# Sequence changes in a nanobody modelled against an amidohydrolase-related domain

The target is the amidohydrolase-related domain-containing protein of the mushroom *Hypsizygus marmoreus*; the sequence shown may be one domain of it. The binder is a nanobody, a single antibody domain that contacts its target mainly through three variable loops, CDR1 to CDR3. Residues are numbered sequentially along each chain shown.

Target sequence: MSVKVCGYLVNEEAVLQHGIQMGLGTDGDMYTRSDTMCDSFIDIMGRAGLLGHARWVGVMVKGELRRCIALGNNDPYDYLPMPSREKIDQLKKVLHIEKEPRWYIYA

Starting nanobody sequence: QVQLQESGGGLVQAGGSLRLSCVASGRNIRSTIDVWFRQAPGKERKFVAAIGKRRKYLAESVKGRFTISRDNAKNTVHLQMNSLKPEDTAVYYCHSRPFGHFGSYWGKGTQVTVSS

This is the structural model for those sequences.
């Protein structure tokens, strides 16, 4: 069974640069970048009111691994229900995105 | 598998302080987001605080009163709770999730009761 997640594809470089700009880390090797993006993600999701809910996960898009801010999934064994419209709208404001979240195949 | 154990809960008078601890075992060193949630009887579980490598984030209702910290050498996350109010009464759960993957781990919870 393919698990799908609903959310927004991540621009990893933008998330990294946000973290650096906010003084949360630096660029560097993959571990340093991961730590910086993790702290950046915490900052972003906190502002959106989604920190206790949203996940940063891998998805497959046209055969390539991408990262996704997952808001929900269809996994019956680790179910993540979609958040309220209000929280989705707040995330859209924080990320400056007008499009709706879409479903992707979980990697 | 990762196991989480909370401690430090109890009964305290309003205005008092408590320090909760969450000790993780079996956890590999990777970027994680560690979170405290709380749940009052008959209510939904609510976010209290989160910590990554450096970034800390506190719910508005506890900002200025609670502090979250991590001791990586002991695989322990702390929640320092000051100026406690009766509305802080809840079971407090620690929660750990790897960055980049689904899956997460929950502790069993520790009761905090704040009397008037």
């Amino acid at each position: 069974m393919s698990v799908k997640v609903c959310g927004y594809l991540v621009n990893e470089e933008a998330v990294l640069q946000h973290g650096i700009q906010m003084g949360l880390g630096t660029d560097g090797d993959m571990y340093t970048r991961s730590d910086t993006m993790c702290d950046s993600f915490i900052d972003i999701m906190g502002r959106a009111g989604l920190l206790g809910h949203a996940r940063w996960v891998g998805v497959m898009v046209k055969g390539e691994l991408r990262r996704c801010i997952a808001l929900g999934n269809n996994d019956p064994y680790d179910y993540l229900p979609m958040p309220s419209r209000e929280k989705i709208d707040q995330l859209k404001k924080v990320l400056h995105i007008e499009k709706e979240p879409r479903w992707y195949i979980y990697a | 598998q990762v196991q989480l154990q909370e401690s430090g809960g109890g009964l305290v008078q309003a205005g008092g302080s408590l320090r909760l601890s969450c000790v993780a075992s079996g956890r590999n060193i990777r970027s994680t987001i560690d979170v405290w949630f709380r749940q009052a009887p008959g209510k939904e579980r609510k976010f209290v605080a989160a910590i990554g490598k450096r970034r800390k984030y506190l719910a508005e209702s506890v900002k200025g009163r609670f502090t979250i910290s991590r001791d990586n050498a002991k695989n322990t996350v702390h929640l320092q709770m000051n100026s406690l109010k009766p509305e802080d009464t809840a079971v407090y759960y620690c929660h750990s999730r790897p960055f980049g993957h689904f899956g997460s781990y929950w502790g069993k919870g520790t009761q905090v009761t704040v009397s008037s």

Structures and binding effects alike are computed here, not measured, and whether any of these designs really binds is unknown.

The modelled site combines a helical face, a strand and nearby loops. On the target's helices, Asp35, Asp39 and Asp43 supply negative charge, while Cys38, Phe41 and Ile42 offer a largely nonpolar surface. The strand around target Arg55, Trp56 and Val57 lies beside the loop containing Leu51, Gly52, His53 and Ala54.

In the starting nanobody, CDR1 and CDR2 address mainly the helices. Ile33 rests on the nonpolar patch, and Lys53 and Arg55 form salt bridges with target Asp35 and Asp43. CDR3 places Phe99 against target Met37, Cys38, Phe41 and Trp56, and Phe102 near the strand and Tyr106. Both chains have an Arg55 and a Gly52, so each is identified by its chain below. The starting nanobody is the first baseline.

## 1. Tyr57Arg

The first design carries the mutation Tyr57Arg in CDR2 and is predicted to bind more weakly than the baseline, which stays in place. Tyr57 hydrogen-bonds through its side chain to the backbone of target Gly46 and packs against Gly46 and Leu51. Arg57 gives up that bond, keeps the packing, and adds contact with Ile42 and a salt bridge with Asp43. Elsewhere, binder Phe99 loses its contact with target Phe41. That lost aromatic contact may contribute, but the changes at position 57 do not themselves explain the result.

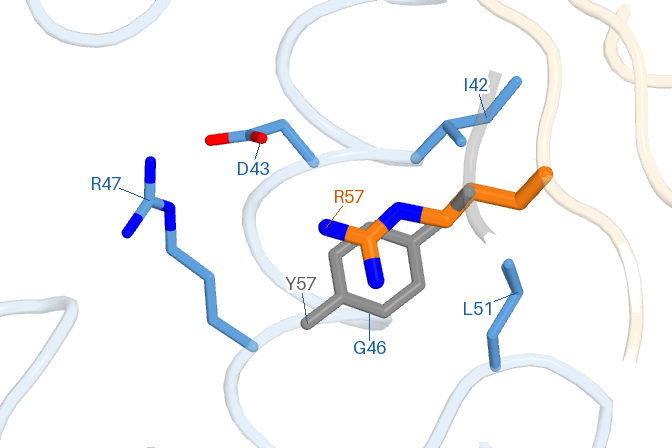
Close-up of Tyr57Arg, with the old side chain in gray, the new one in orange and target residues Ile42, Asp43, Gly46, Arg47 and Leu51 in blue. The close-ups each come from a single predicted structure, whose polar contacts are dashed; only those that persist from model to model count as bonds in the text.

## 2. Gly52Ala and Lys53Arg

With Gly52Ala and Lys53Arg together in CDR2, the design is predicted to bind much more weakly, and the baseline is unchanged. Gly52 has only marginal contact with target Asp39 and Ile42. Lys53 packs against Asp35, forms a salt bridge with it, and makes a backbone hydrogen bond to Asp39. The model gives no reliable placement for the double mutant, so its new contacts cannot be read. Arginine preserves the positive charge of lysine, so loss of charge is not the explanation; the two mutations cannot be judged separately.

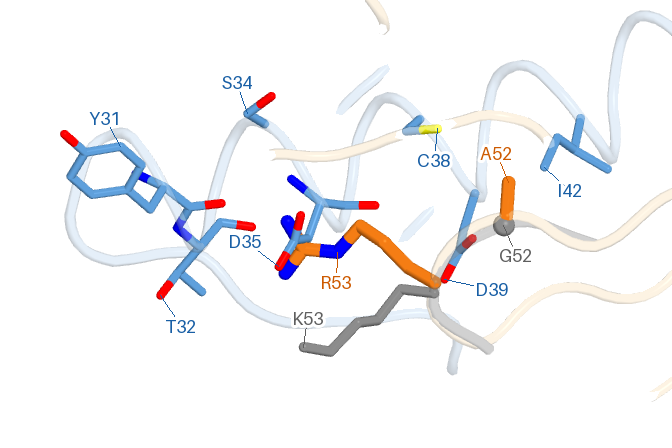
Close-up of Gly52Ala and Lys53Arg laid onto the earlier design's pose, with target residues including Asp35, Asp39 and Ile42.

## 3. Lys53Pro

Lys53Pro, tested alone in CDR2, is predicted to bind about as tightly as the baseline, which is retained. Lys53 has a salt bridge with target Asp35 and a backbone hydrogen bond to Asp39. Pro53 has neither, but it packs against Asp35, Cys38 and Asp39, whereas lysine packs against Asp35 only. The wider packing may offset the lost polar contacts.

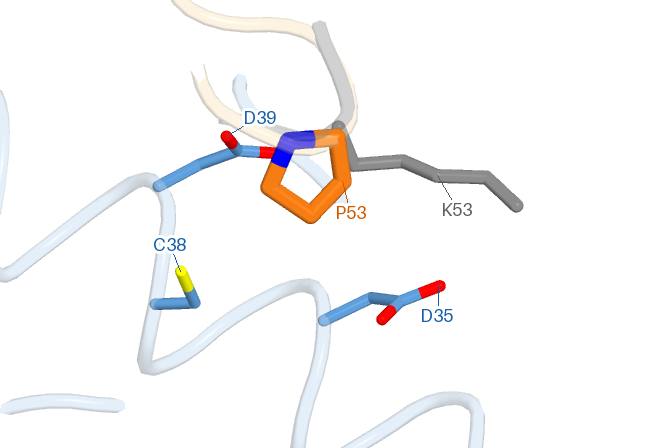
Close-up of Lys53Pro beside target residues Asp35, Cys38 and Asp39.

## 4. Gly52Asp and Arg55Gly

The next design combines Gly52Asp and Arg55Gly, both in CDR2. It is predicted to bind much more weakly, so the baseline does not move. Binder Arg55 packs against target Leu24, Asp39, Ile42 and Asp43, with a backbone hydrogen bond to Asp39 and a salt bridge with Asp43. Glycine has no side chain to replace these, and Asp52 brings negative charge close to the acidic Asp39. Charge repulsion is a possible cause, but the binding pose is unresolved and the pair cannot be separated.

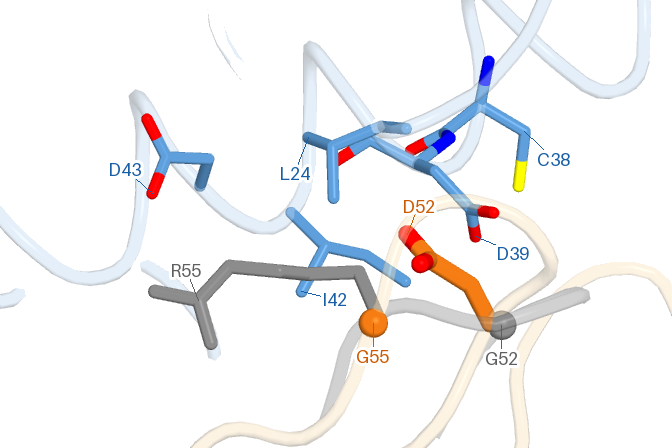
Close-up of Gly52Asp and Arg55Gly laid onto the earlier design's pose, with target residues including Leu24, Asp39, Ile42 and Asp43.

## 5. Tyr57Ile and Phe102Tyr

Tyr57Ile in CDR2 and Phe102Tyr in CDR3 are introduced together, and predicted binding is essentially level with the baseline, which remains. Ile57 loses the side-chain hydrogen bond to the backbone of target Gly46 but packs against Ile42 and Leu51. Phe102 packs against a broad group including Val5, Arg55, Val57 and Leu80. Tyr102 shifts toward Val3 and Asp75, hydrogen-bonds to Asn73 and Asp75, and keeps the backbone bond to Tyr106. The new polar contacts may compensate for lost packing, though two opposing effects could also cancel.

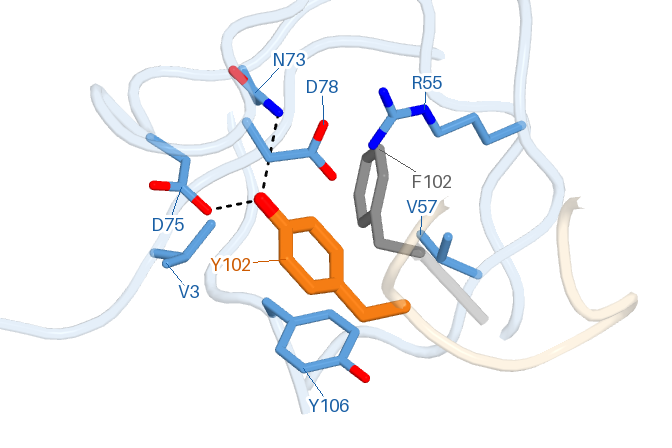
Close-up of Phe102Tyr, with target residues including Val3, Asn73, Asp75 and Tyr106.

## 6. Ile33Trp and Arg97Tyr

This design pairs Ile33Trp in CDR1 with Arg97Tyr in CDR3 and is predicted to bind much more weakly; the baseline is kept. Ile33 packs against target Cys38, Phe41 and Ile42. Arg97 packs against target Gly52 and Arg55 and hydrogen-bonds to the backbone of Ala54, although its positive charge lies close to that of Arg55. The model does not settle on an interface for the mutant. Tryptophan is much larger than isoleucine and may not fit the same space, but this design alone cannot assign the loss to either mutation.

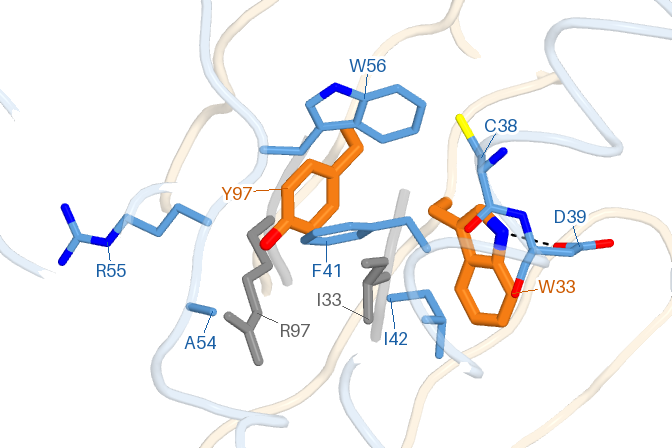
Close-up of Ile33Trp and Arg97Tyr, with target residues including Cys38, Phe41, Ile42, Ala54 and Arg55.

## 7. Arg55Ala and Phe102Met

Arg55Ala in CDR2 and Phe102Met in CDR3 give a design that is predicted to bind more tightly, and it becomes the new baseline. Ala55 loses the salt bridge with target Asp43 but still packs against Leu24, Asp39 and Ile42 and keeps its backbone hydrogen bond to Asp39. Met102 retains most of phenylalanine's packing, including Val5, Val57 and Leu80, and the backbone bond to Tyr106. Both replacements preserve nonpolar contact, but the contact changes do not explain the improvement or show which mutation supplies it.

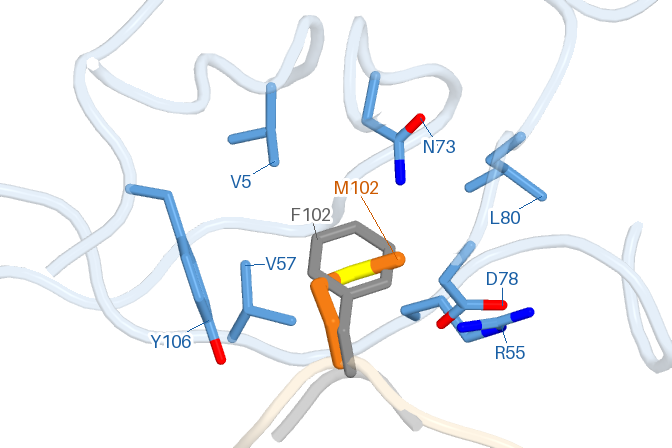
Close-up of Phe102Met, with target residues including Val5, Arg55, Val57, Leu80 and Tyr106.

## 8. Phe99Ile

Phe99Ile changes the center of CDR3 and is predicted to bind much more weakly than the baseline, which is left as it is. Phe99 packs against target Met37, Cys38, Phe41 and Trp56. Ile99 reaches only Cys38 and Trp56, and Ala55 of the binder also loses its contact with target Leu24. Isoleucine is nonpolar but smaller and has no aromatic ring, so the loss of packing is a likely reason.

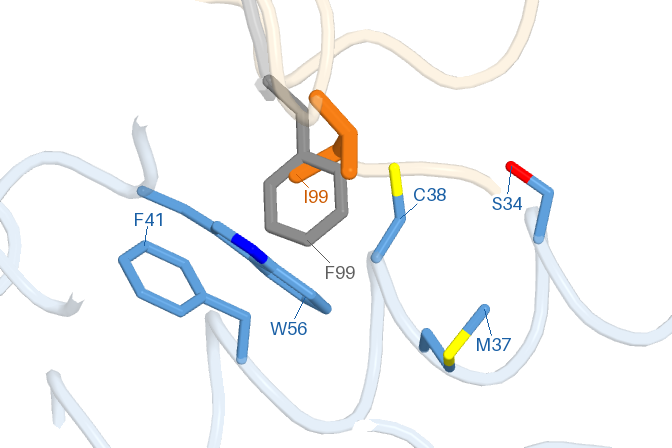
Close-up of Phe99Ile beside target residues Ser34, Met37, Cys38, Phe41 and Trp56.

## 9. Ala55Pro

In CDR2, Ala55Pro is predicted to bind much more weakly, and the baseline again stands. Packing against target Leu24, Asp39 and Ile42 is preserved, and neighboring Arg54 even gains a hydrogen bond to the backbone of Leu24. What disappears is the backbone hydrogen bond from position 55 to Asp39. Its loss probably matters here, since the nonpolar contacts are otherwise maintained.

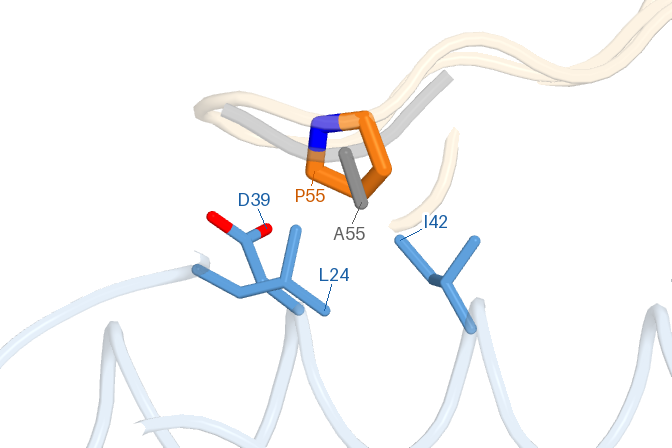
Close-up of Ala55Pro beside target residues Leu24, Asp39 and Ile42.

## 10. Ala55Leu and Gly103Arg

Ala55Leu in CDR2 is combined with Gly103Arg in CDR3, and the design is predicted to bind more weakly than the unchanged baseline. Leu55 keeps alanine's contacts, including the backbone hydrogen bond to target Asp39, and adds packing against Asp43. Gly103 makes a backbone hydrogen bond to Asp78, whereas Arg103 makes no lasting contact with the target. The loss at position 103 may outweigh the added packing at 55, but the design does not isolate either effect.

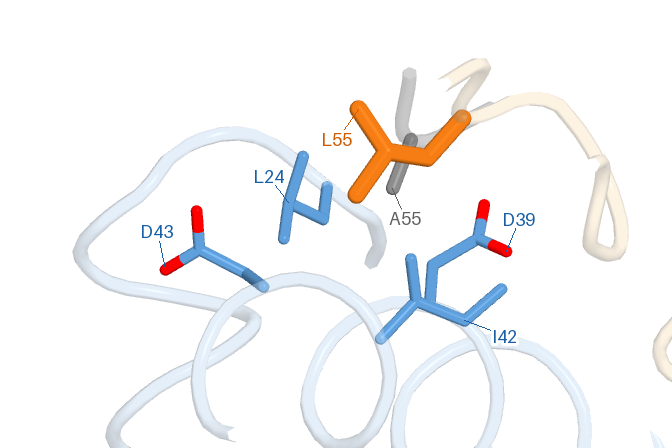
Close-up of Ala55Leu beside target residues Leu24, Asp39, Ile42 and Asp43.

## 11. Phe99Leu

Position 99 changes again, this time to leucine. Phe99Leu is predicted to bind much more weakly, leaving the baseline in place. Leu99 retains packing against target Cys38 and Trp56 but loses Met37 and Phe41, the same pattern as isoleucine. Tyr57 of the binder also loses its hydrogen bond to the backbone of Gly46. Two differently branched aliphatic side chains thus fall short, which suggests that the size or aromatic character of phenylalanine is important.

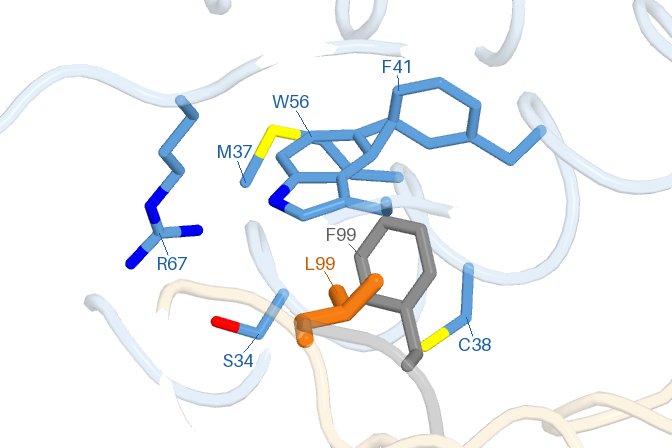
Close-up of Phe99Leu, with target residues including Met37, Cys38, Phe41 and Trp56.

## 12. Gly52Met and Met102Asn

Gly52Met in CDR2 and Met102Asn in CDR3 together are predicted to bind much more weakly, so the baseline persists. Met102 packs against target residues including Val5, Val57, Leu80 and Tyr106. Asparagine is shorter and polar, poorly matched to that largely nonpolar setting, while Met52 adds bulk where glycine has none. Either could contribute. The predicted complex is too uncertain to show replacement contacts.

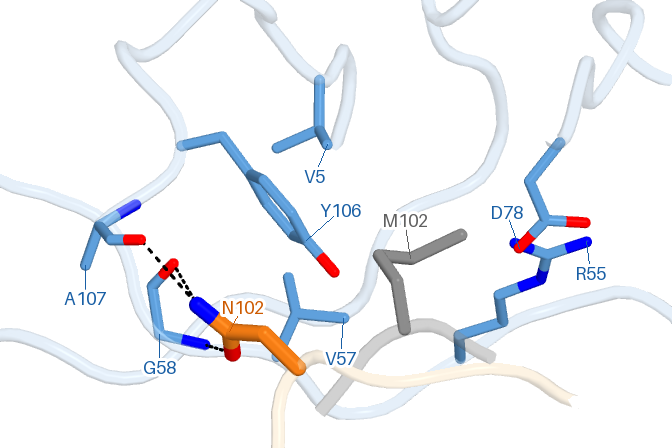
Close-up of Met102Asn, with target residues including Val5, Arg55, Val57 and Tyr106.

## 13. Ser31Asn and His101Asn

Ser31Asn in CDR1 and His101Asn in CDR3 form a design that is predicted to bind more tightly; it replaces the baseline. Asn31 keeps serine's hydrogen bond to target Asp35 and its packing against Cys38, and also packs against Asp35. At position 101, the backbone-to-backbone hydrogen bond with Trp56 is the same before and after. The larger polar side chain at 31 may help by covering more of Asp35, but a contribution from Asn101 cannot be excluded.

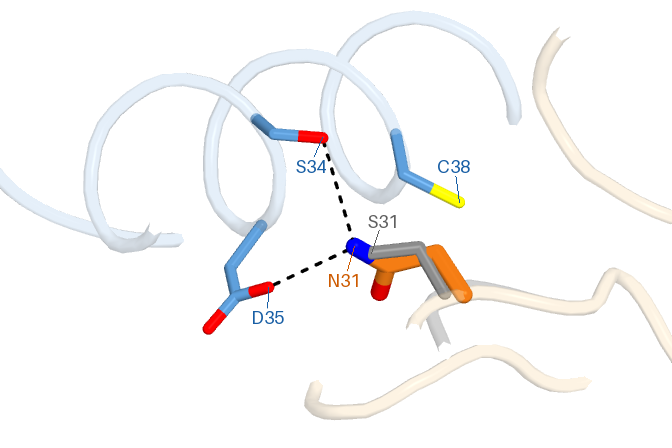
Close-up of Ser31Asn beside target residues Ser34, Asp35 and Cys38.

## 14. Arg30Trp and Gly52Asn

With Arg30Trp in CDR1 and Gly52Asn in CDR2, the design is predicted to bind much more weakly, and the baseline is not replaced. Arg30 packs against target Tyr31 and forms a salt bridge with Asp35. Tryptophan could still offer an aromatic surface to Tyr31, but it is uncharged and cannot preserve the salt bridge. That loss may contribute, as may the added side chain at 52; without a dependable pose, their shares remain unknown.

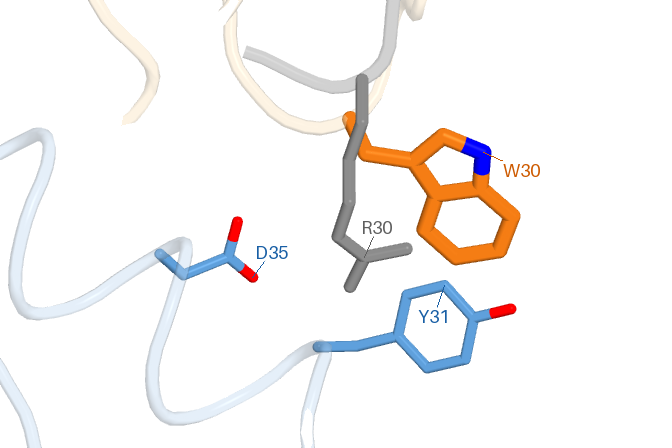
Close-up of Arg30Trp beside target residues Tyr31 and Asp35.

## 15. Arg97Tyr

Arg97Tyr in CDR3, now tested alone, is predicted to bind more tightly and becomes the baseline. Arg97 hydrogen-bonds to the backbone of target Leu51, Gly52 and Ala54, but sits near the like charge of target Arg55. Tyr97 keeps the bond to Gly52 and packs against Gly52 and Arg55. Removing the charge conflict probably helps. The result also makes Ile33Trp the likelier source of the earlier loss in design 6, although the surrounding sequence has changed since then.

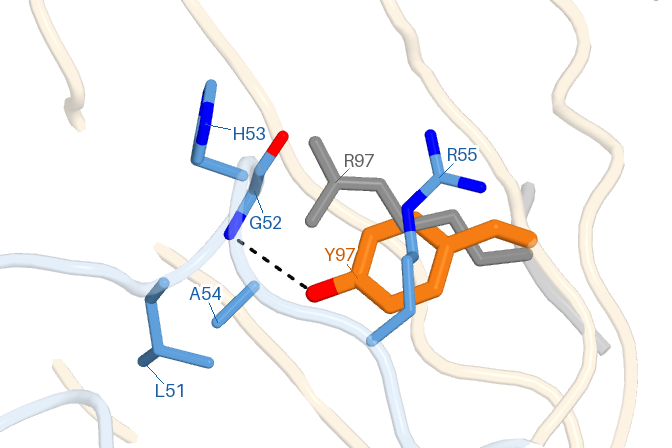
Close-up of Arg97Tyr beside target residues Leu51, Gly52, His53, Ala54 and Arg55.

## 16. Ala55Leu and Gly103Glu

Ala55Leu returns, paired this time with Gly103Glu in CDR3. The design is predicted to bind more weakly than the baseline, which holds. Leu55 again adds packing against target Asp43 while keeping its other contacts. Gly103 makes backbone hydrogen bonds to target Arg55 and Asp78; Glu103 has only slight contact with Arg55. Since both a positive and a negative residue at 103 accompany weaker predictions, charge alone is not a sufficient explanation. Leu55 is common to both designs and may itself be unfavorable.

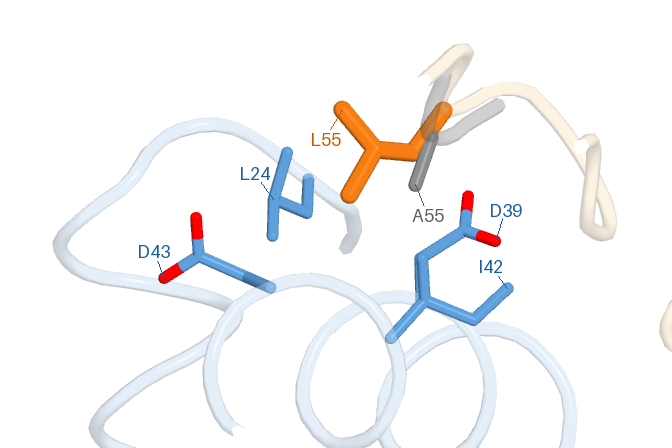
Close-up of Ala55Leu in the pairing with Gly103Glu, beside target residues Leu24, Asp39, Ile42 and Asp43.

## 17. Gly52Ser

Gly52Ser isolates a change at this CDR2 position and is predicted to bind more weakly; the baseline stays. Unlike glycine, Ser52 hydrogen-bonds to target Asp39 and packs against Ile42, and neighboring Arg54 gains packing against Asp39. The visible contacts improve while the prediction worsens, so they do not explain the result.

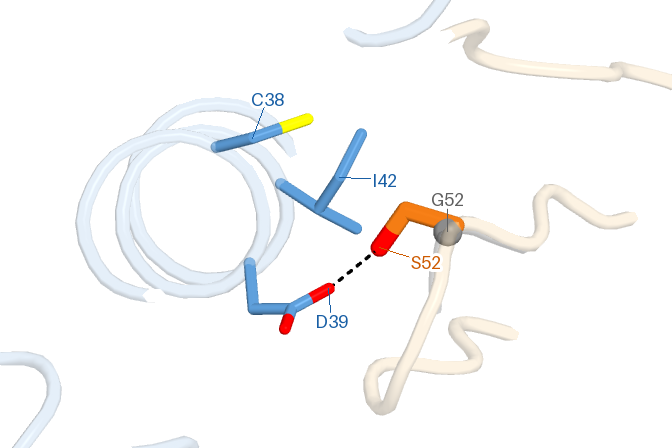
Close-up of Gly52Ser beside target residues Cys38, Asp39 and Ile42.

## 18. Tyr57Trp and Asn101Ile

Combining Tyr57Trp in CDR2 with Asn101Ile in CDR3 leaves predicted binding about the same, and the baseline is carried on. Trp57 loses the side-chain hydrogen bond to the backbone of target Gly46 but adds packing against Asp43 to that on Gly46, Arg47 and Leu51. Ile101 loses the backbone-to-backbone bond with Trp56. Tryptophan's larger aromatic surface may compensate for lost polar contact, but the balance between the two mutations is unresolved.

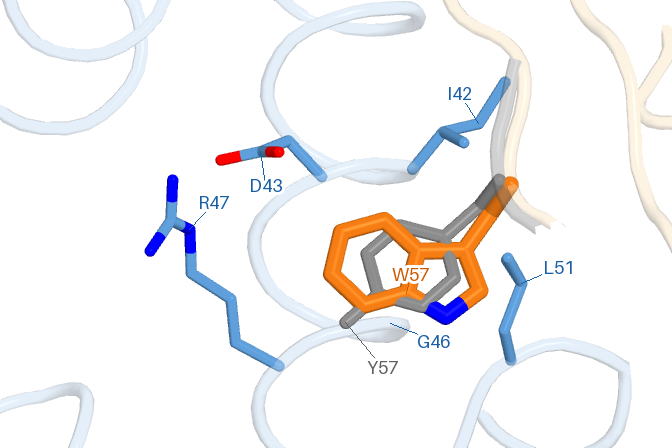
Close-up of Tyr57Trp beside target residues Ile42, Asp43, Gly46, Arg47 and Leu51.

## 19. Tyr97Gln and Ser104Thr

Tyr97Gln and Ser104Thr, both in CDR3, are predicted to bind about as tightly as the baseline, which is not replaced. Gln97 exchanges tyrosine's bond to the backbone of target Gly52 for one to the backbone of Ala54 and still packs against Arg55. Thr104 adds packing against Arg55. Meanwhile, Met102 and Gly103 lose their backbone bonds to Tyr106 and Asp78. Glutamine, like tyrosine, is neutral and can hydrogen-bond, which may explain why it is tolerated.

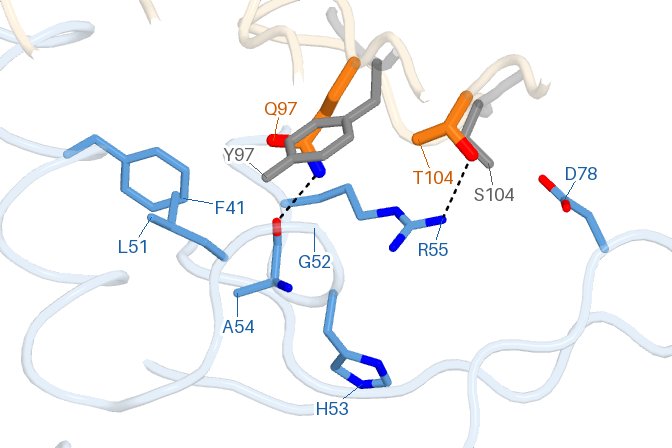
Close-up of Tyr97Gln and Ser104Thr, with target residues including Gly52, Ala54, Arg55 and Asp78.

## The best design and what the target favors

The best design overall is the one established by Arg97Tyr. It differs from the start by Ser31Asn, Arg55Ala, Arg97Tyr, His101Asn and Phe102Met, and is predicted to bind much more tightly than the starting nanobody.

Final nanobody sequence: QVQLQESGGGLVQAGGSLRLSCVASGRNIRNTIDVWFRQAPGKERKFVAAIGKRAKYLAESVKGRFTISRDNAKNTVHLQMNSLKPEDTAVYYCHSYPFGNMGSYWGKGTQVTVSS

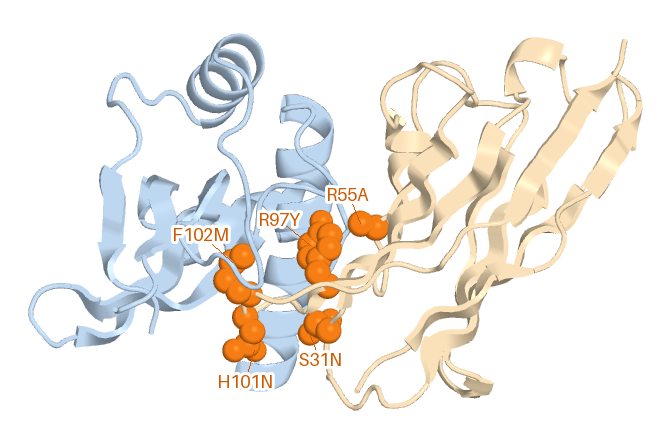
The whole final complex, with the target in pale blue, the binder in pale orange and the side chains that differ from the start as orange spheres.

The predictions favor a large aromatic residue at binder position 99, facing target Met37, Cys38, Phe41 and Trp56. This is the clearest lesson, because isoleucine and leucine each fail alone. At 102, phenylalanine, tyrosine and methionine are all compatible with good predictions, while asparagine appears only in a much weaker pair; a sizeable side chain with nonpolar surface is the safer choice.

Opposite target Arg55, position 97 favors a neutral residue that can hydrogen-bond. Tyrosine improves on arginine when tested alone, and glutamine holds level alongside Ser104Thr. Near target Asp35, asparagine at 31 and arginine at 30 are reasonable choices, though both positions were changed only in pairs. Lys53 also meets Asp35, yet proline is tolerated there, so that salt bridge does not appear essential.

In CDR2, glycine is best kept at 52: serine alone weakens the prediction, and every other replacement occurs in a much weaker pair. A small alanine suits 55, where proline is strongly unfavorable and leucine appears only in weaker pairs. Position 57 is more forgiving of isoleucine and tryptophan, in pairs, than of arginine, despite arginine's salt bridge with Asp43. Keeping Ile33 and Gly103 is prudent, although neither was tested alone.

More broadly, an added contact is not a reliable sign of a better design here. The predictions favor an aromatic anchor at 99, compact residues at 52 and 55, and no positive charge beside target Arg55.